A binder at this site had to cover exposed hydrophobic side chains on a helix while accommodating the lysines, arginines and glutamates around them, whose charges are costly to bury without a partner. The target was a Roadblock/LAMTOR2 domain-containing protein from a Chloroflexota bacterium, and the binder was a 64-residue minibinder. All structures and binding effects described here were computed, and none was measured.

Target sequence: MTTKLTELLRTFQASTPGVLGAGVISADGFAIASELPQSVEERRVAAMAAAMLALGEQTTTEFEHGRLKRVFIEGTDGYTIIMSVGTEAVLSVVARKDAKLGLVFLQMERTAQALREAMA

Starting binder: MEDEVDEDDEELLKEMRDIAENGDAKDKKILEEALKEFLNGGFDFPKNPESRKQFKEILKKVEQ

Modelled complex:
């Protein structure tokens, strides 16, 4: 399972210019699989992704936006994007500012679907 | 004929065409939903009219 998830993350990165790293994170804040830059600490990234997922779901519930689709964080020099994978995990992606967001979102949806199938 | 924005759209067009021609049913459904969002003013919404035309043609193909 972990090897398959890692392969899906690598395929995602190969098809999506500007992606710096990606991870599959449990809702409890632990990395299930990751392909992250060495400059970041996996445990901190996983904890942040779980917190963003929880706050995102609380926000969509509070304002009746339906189910959380994605959390999008735009910095001056890059992006972090989070979307759910089933009910218990999240796909977290870090990208450069020059990434084509339309392509990133498309490939994240495809990857999330493949991850759901691999984890089912 | 061509616009400055056409080159900015090429990577996305290339991937979307590949999915429309070679993808399985799940990928084509994902593509259809992504195209609808994208053409309805989503991120990277194409300002070039020719690019918009090409994205719309892909959407028609996957809606079949």
């Amino acid at each position: 399972m972990t090897t398959k998830l890692t392969e899906l993350l690598r395929t995602f990165q190969a098809s999506t210019p500007g992606v710096l790293g990606a991870g599959v994170i449990s809702a409890d804040g632990f990395a299930i699989a990751s392909e992250l830059p060495q400059s970041v600490e996996e445990r901190r990234v996983a904890a942040m992704a779980a917190a963003m997922l929880a706050l995102g779901e609380q926000t969509t519930t509070e304002f009746e936006h339906g189910r959380l689709k994605r959390v999008f964080i735009e910095g001056t020099d890059g992006y972090t994007i989070i979307m759910s994978v089933g009910t218990e995990a999240v796909l977290s992606v870090v990208a450069r500012k020059d990434a084509k967001l339309g392509l990133v979102f498309l490939q994240m949806e495809r990857t999330a679907q493949a991850l759901r199938e691999a984890m089912a | 004929m061509e616009d400055e924005v056409d080159e900015d759209d090429e990577e996305l067009l290339k991937e979307m065409r590949d999915i429309a021609e070679n993808g399985d049913a799940k990928d084509k459904k994902i593509l259809e939903e992504a195209l609808k969002e994208f053409l309805n003013g989503g991120f990277d919404f194409p300002k070039n009219p020719e690019s918009r035309k090409q994205f719309k043609e892909i959407l028609k193909k996957v809606e079949q």

The starting design met the target with two helices and a loop. Each new design was made from the best one so far, the incumbent, and compared with it.

Relative to the starting design, I19D was predicted to bind far worse. Ile19, on the binder's first helix, had rested against target Arg110, and the aspartate variant could not be placed reliably. An acid beside an arginine might seem attractive, but this position probably needed a nonpolar side chain against the arginine's aliphatic stem.

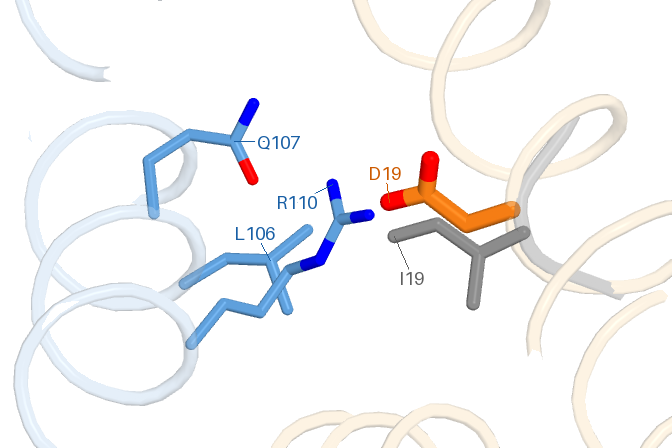
I19D near target Leu106, Gln107 and Arg110, with the old side chain gray, the new one orange and target residues blue. The close-ups each come from a single predicted structure, whose polar contacts are dashed; the description keeps to bonds found in a majority of the models.

For E11F, the predicted outcome was a large loss of affinity. Binder Glu11, also on the first helix, had touched target Leu103. Phenylalanine would ordinarily suit a leucine neighbour, yet no dependable complex emerged. The ring may have been too bulky, or the lost charge may have mattered near this basic surface.

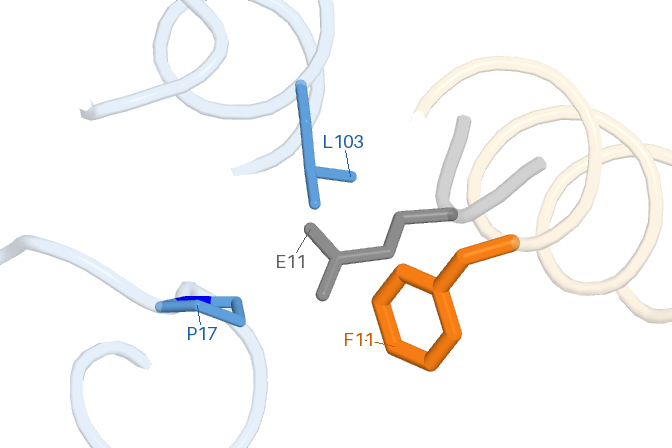
E11F beside target Pro17 and Leu103.

Swapped into the incumbent, E37Q impaired modelled binding. Glu37, on the binder's second helix, had formed salt bridges with target Lys69 and Arg70. Glutamine managed only a hydrogen bond to the lysine, and binder Glu15 lost its hydrogen bond to target Gln107. Since glutamine preserved the shape, charge was the likely difference.

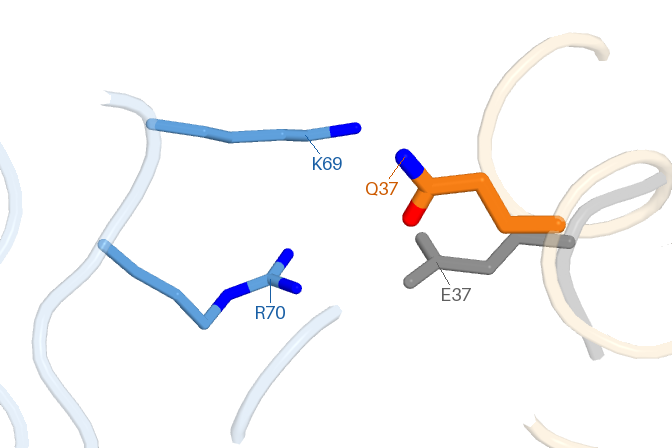
E37Q opposite target Lys69 and Arg70.

L12F was worth a look, because it weakened predicted binding. Leu12, on the binder's first helix, had nestled against target Gly102, Leu103 and Leu106. Phenylalanine kept the first two but lost Leu106, which binder Leu31 now touched, and binder Lys26 stopped packing against target Glu117. The flat ring apparently fitted less well and shifted the interface.

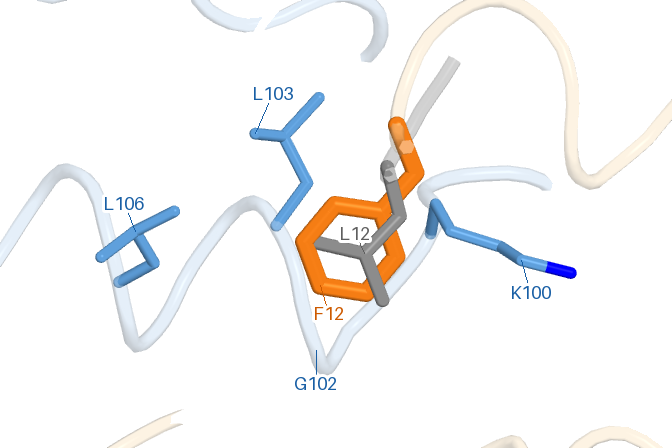
L12F among target Lys100, Gly102, Leu103 and Leu106.

Compared with the incumbent, the combination of K26R, D27G and F43L was expected to bind far worse. On the binder's second helix, Lys26 had paired with target Glu117 and Asp27 with target Arg110, while the binder's loop had set Phe43 against target Phe105. The variant had no trustworthy placement. Glycine removed a charge and may have loosened the helix, but the three effects could not be separated.

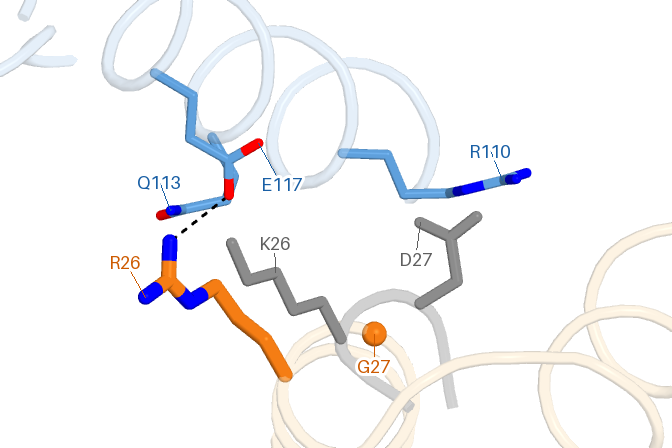
K26R and D27G with target Arg110, Gln113 and Glu117.

The prediction for E15D was a steep drop in affinity. From the first helix, binder Glu15 had lain against target Leu103 and Gln107, hydrogen bonded to the latter and formed a salt bridge with target Arg110. With aspartate, the binding mode became uncertain. The charge was unchanged, so the reach of one extra methylene probably mattered.

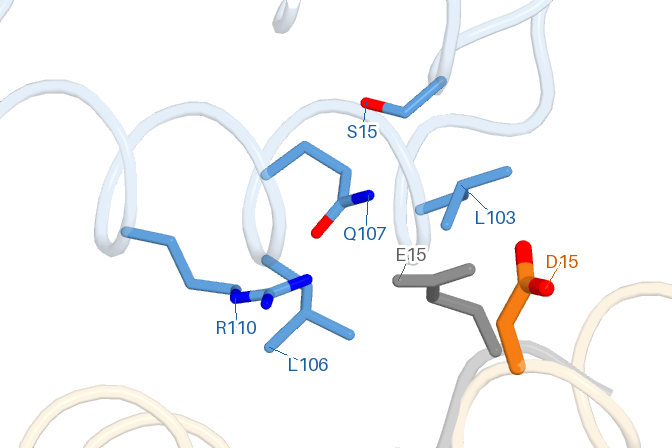
E15D with target Ser15, Leu103, Leu106, Gln107 and Arg110.

Introducing L12V severely impaired computed binding. Binder Leu12 had covered target Gly102, Leu103 and Leu106, whereas the valine design found no convincing orientation. Valine is shorter, branches near the backbone and favors helices less. Together with the phenylalanine result, this suggested that leucine's shape mattered beyond its hydrophobicity.

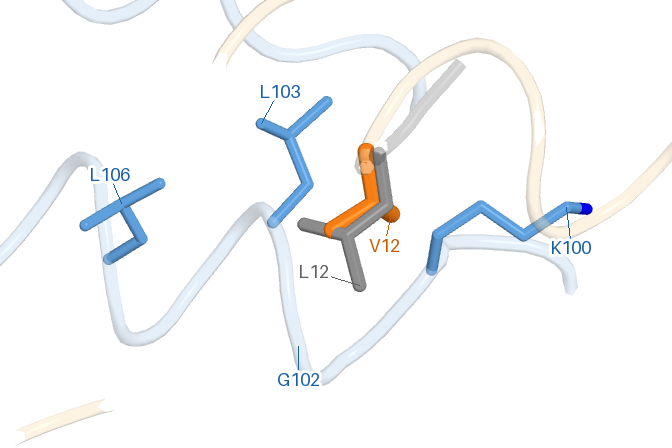
L12V facing target Lys100, Gly102, Leu103 and Leu106.

E32I deserved attention, because it improved predicted binding. Neither side chain at this position on the binder's second helix made lasting contact with the target, and binder Glu15 even lost its hydrogen bond to target Gln107. The contacts did not explain the gain, but this design became the incumbent.

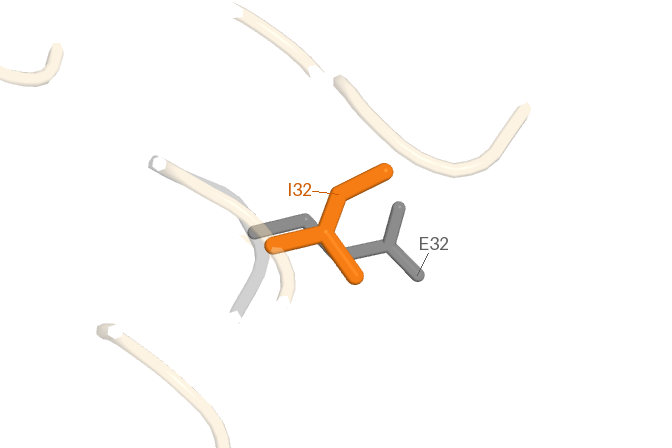
E32I, with no target residue close enough to draw.

Against that incumbent, A34I, F45I and P46A together were predicted to bind better. Ala34, on the binder's second helix, had only grazed target Leu106, while isoleucine packed against both it and target Phe105. In the binder's loop, Ile45 kept the contact Phe45 had made with target Gly102 and also reached Phe105, while position 46 had no persistent contact before or after. Binder Glu15 additionally met target Leu106, and binder Phe43 met target Phe72. Fuller coverage of the hydrophobic patch plausibly helped, although no single mutation could take the credit. All three were carried forward.

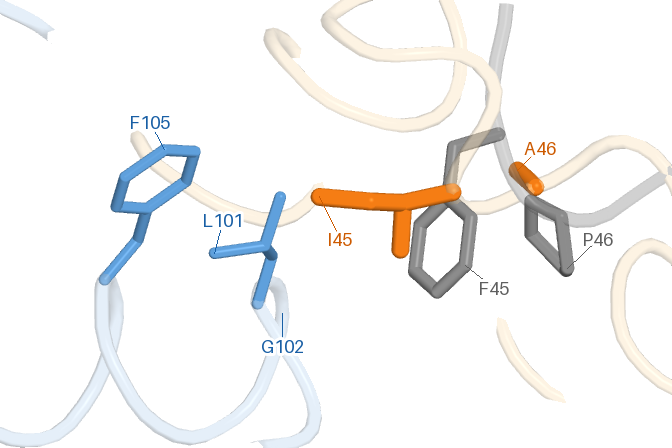
F45I and P46A near target Leu101, Gly102 and Phe105.

For F43G, the predicted outcome was roughly unchanged affinity. Binder Phe43 had leaned on target Phe72 and Phe105, and glycine gave up both contacts. The aromatic packing apparently contributed little, or a more flexible loop offset its loss. The incumbent stayed.

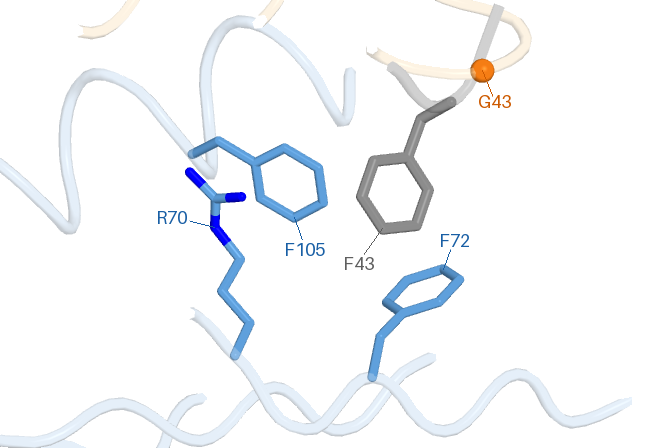
F43G beside target Arg70, Phe72 and Phe105.

Placed together in the incumbent, D8M, K26S and D27E sharply reduced modelled binding. Binder Asp8, on the first helix, had formed a salt bridge with target Lys100, as binder Lys26 and Asp27 had with target Glu117 and Arg110. No reliable complex remained to inspect. Removing the charges at positions 8 and 26 was a plausible cause, though the longer acid at 27 could have contributed.

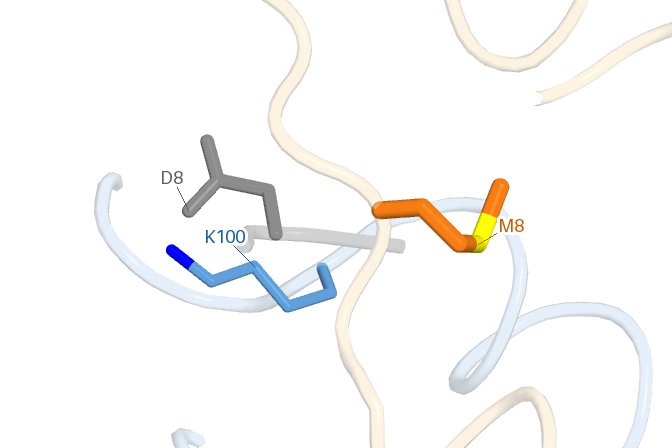
D8M next to target Lys100.

The set E11W, E15N and E37Q merited a look, because it greatly weakened predicted binding. Binder Glu11 had touched target Pro17 and Leu103, binder Glu15 had stretched along the target helix to Arg110, and binder Glu37 had paired with target Lys69 and Arg70. The new arrangement was unresolved. Stripping three acids from opposite a basic surface probably hurt, consistent with the result for E37Q alone.

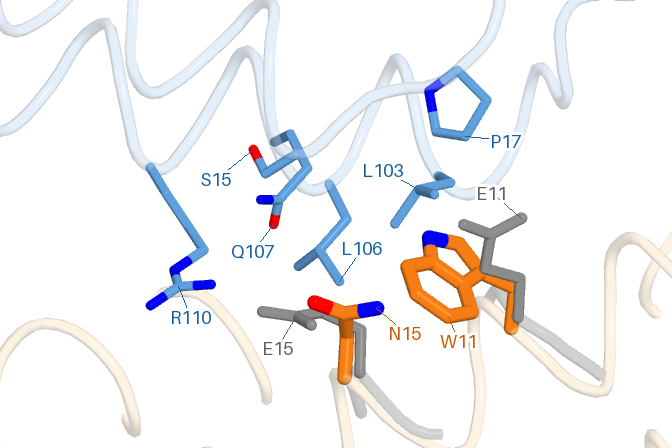
E15N and E11W with target Ser15, Pro17, Leu103, Leu106, Gln107 and Arg110.

Relative to the incumbent, D27N was expected to bind about the same. The salt bridge from binder Asp27 to target Arg110 became a hydrogen bond from asparagine. A neutral polar partner seemed sufficient, perhaps because binder Glu15 already offered that arginine a countercharge. The mutation was not kept.

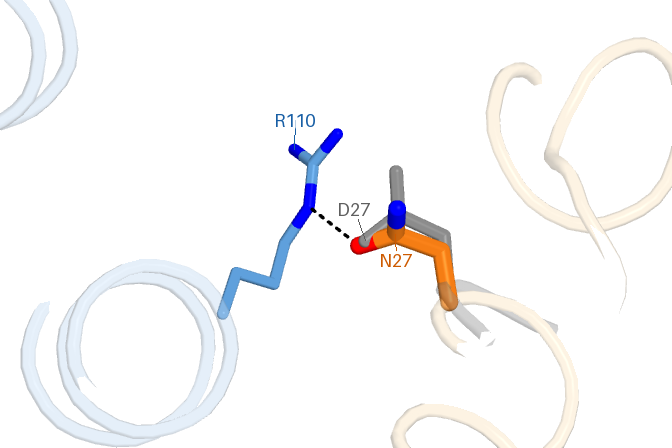
D27N beside target Arg110.

The computed outcome for I19M was little change in affinity. Binder Met19 lay against target Leu106 and Arg110, just as Ile19 did in the incumbent, which was retained. Set beside the aspartate result, this suggested that the position needed nonpolar character but allowed some latitude in shape.

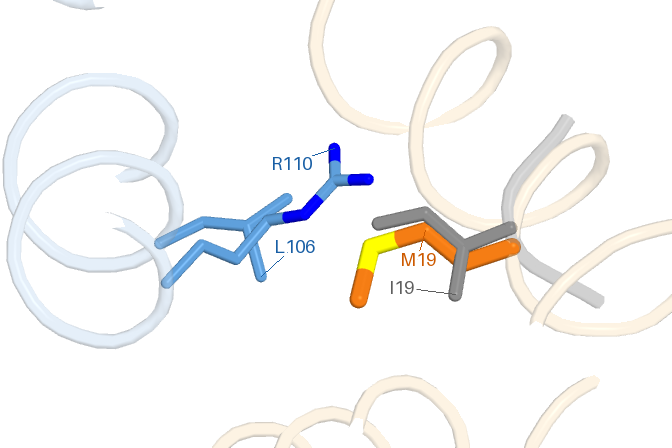
I19M near target Leu106 and Arg110.

Swapping in D8A impaired predicted binding. Alanine at binder position 8 still touched target Lys100 but could not form aspartate's salt bridge. The value of this contact therefore seemed to lie in the charge pair.

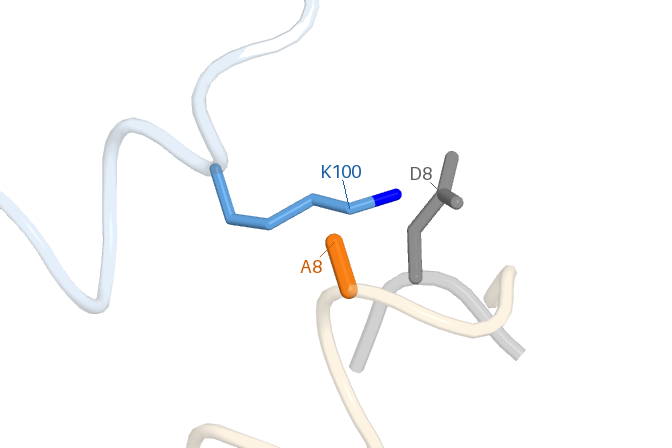
D8A opposite target Lys100.

M1N was notable, because it strengthened modelled binding. Neither methionine nor asparagine at the binder's N terminus engaged the target consistently, so the contacts offered no explanation. The mutation passed into the new incumbent.

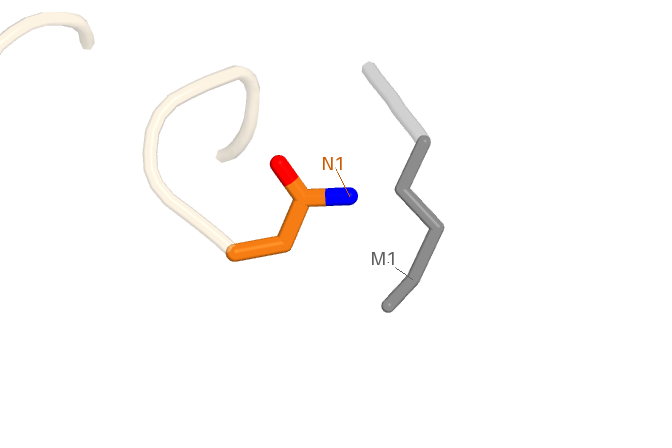
M1N, with no target residue near enough to show.

Measured against that incumbent in the models, I45V was predicted to bind worse. Ile45 in the binder's loop had spanned target Gly102 and Phe105, whereas valine reached only the glycine. Isoleucine's extra carbon was probably what brought it against the aromatic ring.

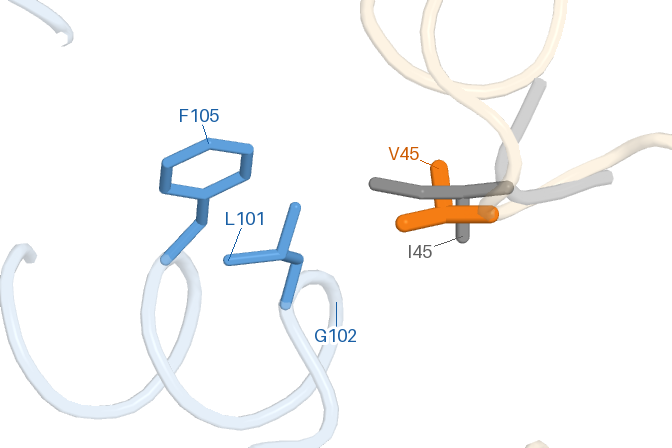
I45V with target Leu101, Gly102 and Phe105.

For E15N, I19W and I45Y together, the predicted outcome was a large loss of affinity. Binder Glu15 and Ile19 had both engaged target Leu106 and Arg110, and binder Ile45 had covered target Gly102 and Phe105. The variant could not be seated with any certainty. A shorter, neutral side chain at 15 and two bulky rings may have cost a salt bridge and crowded the interface, but their shares were unknown.

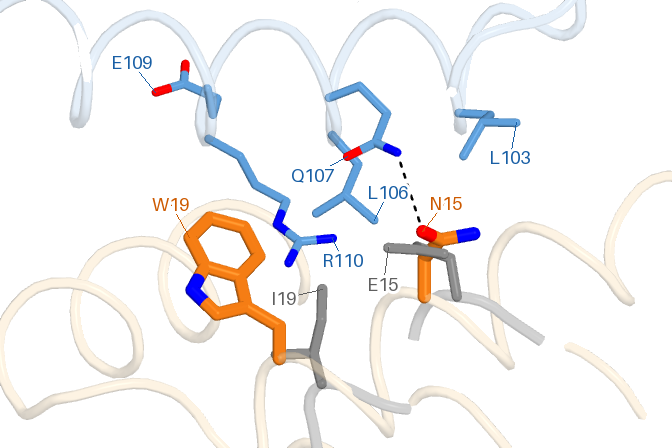
E15N and I19W with target Leu103, Leu106, Gln107, Glu109 and Arg110.

The best design overall carried M1N, E32I, A34I, F45I and P46A. It was predicted to bind far better than the start, with a confidently modelled interface.

Final binder: NEDEVDEDDEELLKEMRDIAENGDAKDKKILIEILKEFLNGGFDIAKNPESRKQFKEILKKVEQ

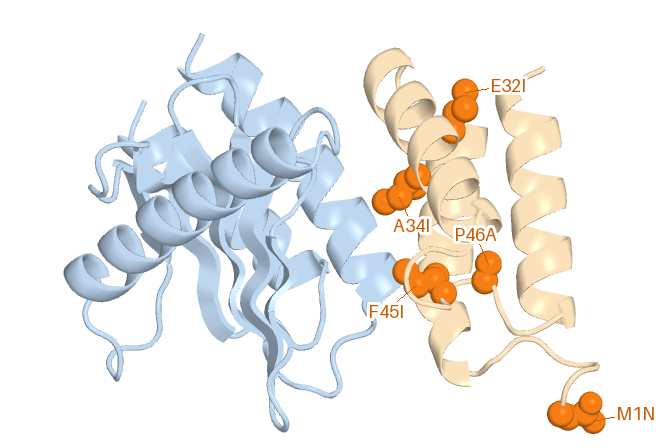
The whole final complex, with the target pale blue, the binder pale orange and side chains that differ from the start as orange spheres.

For this target, the predictions favored closely fitted hydrophobic side chains over its Gly102, Leu103, Phe105 and Leu106. The binder supplied leucine at 12, isoleucine or methionine at 19 and isoleucine at 45, supported by Ile34 and Phe38, with Ile30 farther along the target helix. Those last three were not tested individually.

Around that core, the models favored complementary charges: binder Asp8 for target Lys100, a full-length binder Glu15 for target Arg110, and binder Glu37 for target Lys69 and Arg70. Binder Glu11 was best left alone, and binder Lys26 paired with target Glu117, though its worth was never isolated. Binder position 27 accepted a neutral amide, and position 43 could do without its ring. The changes to avoid on the binder were shortening side chains at 12, 15 or 45, neutralizing 8 or 37, putting an acid at 19, and introducing aromatic rings at 11 or 12.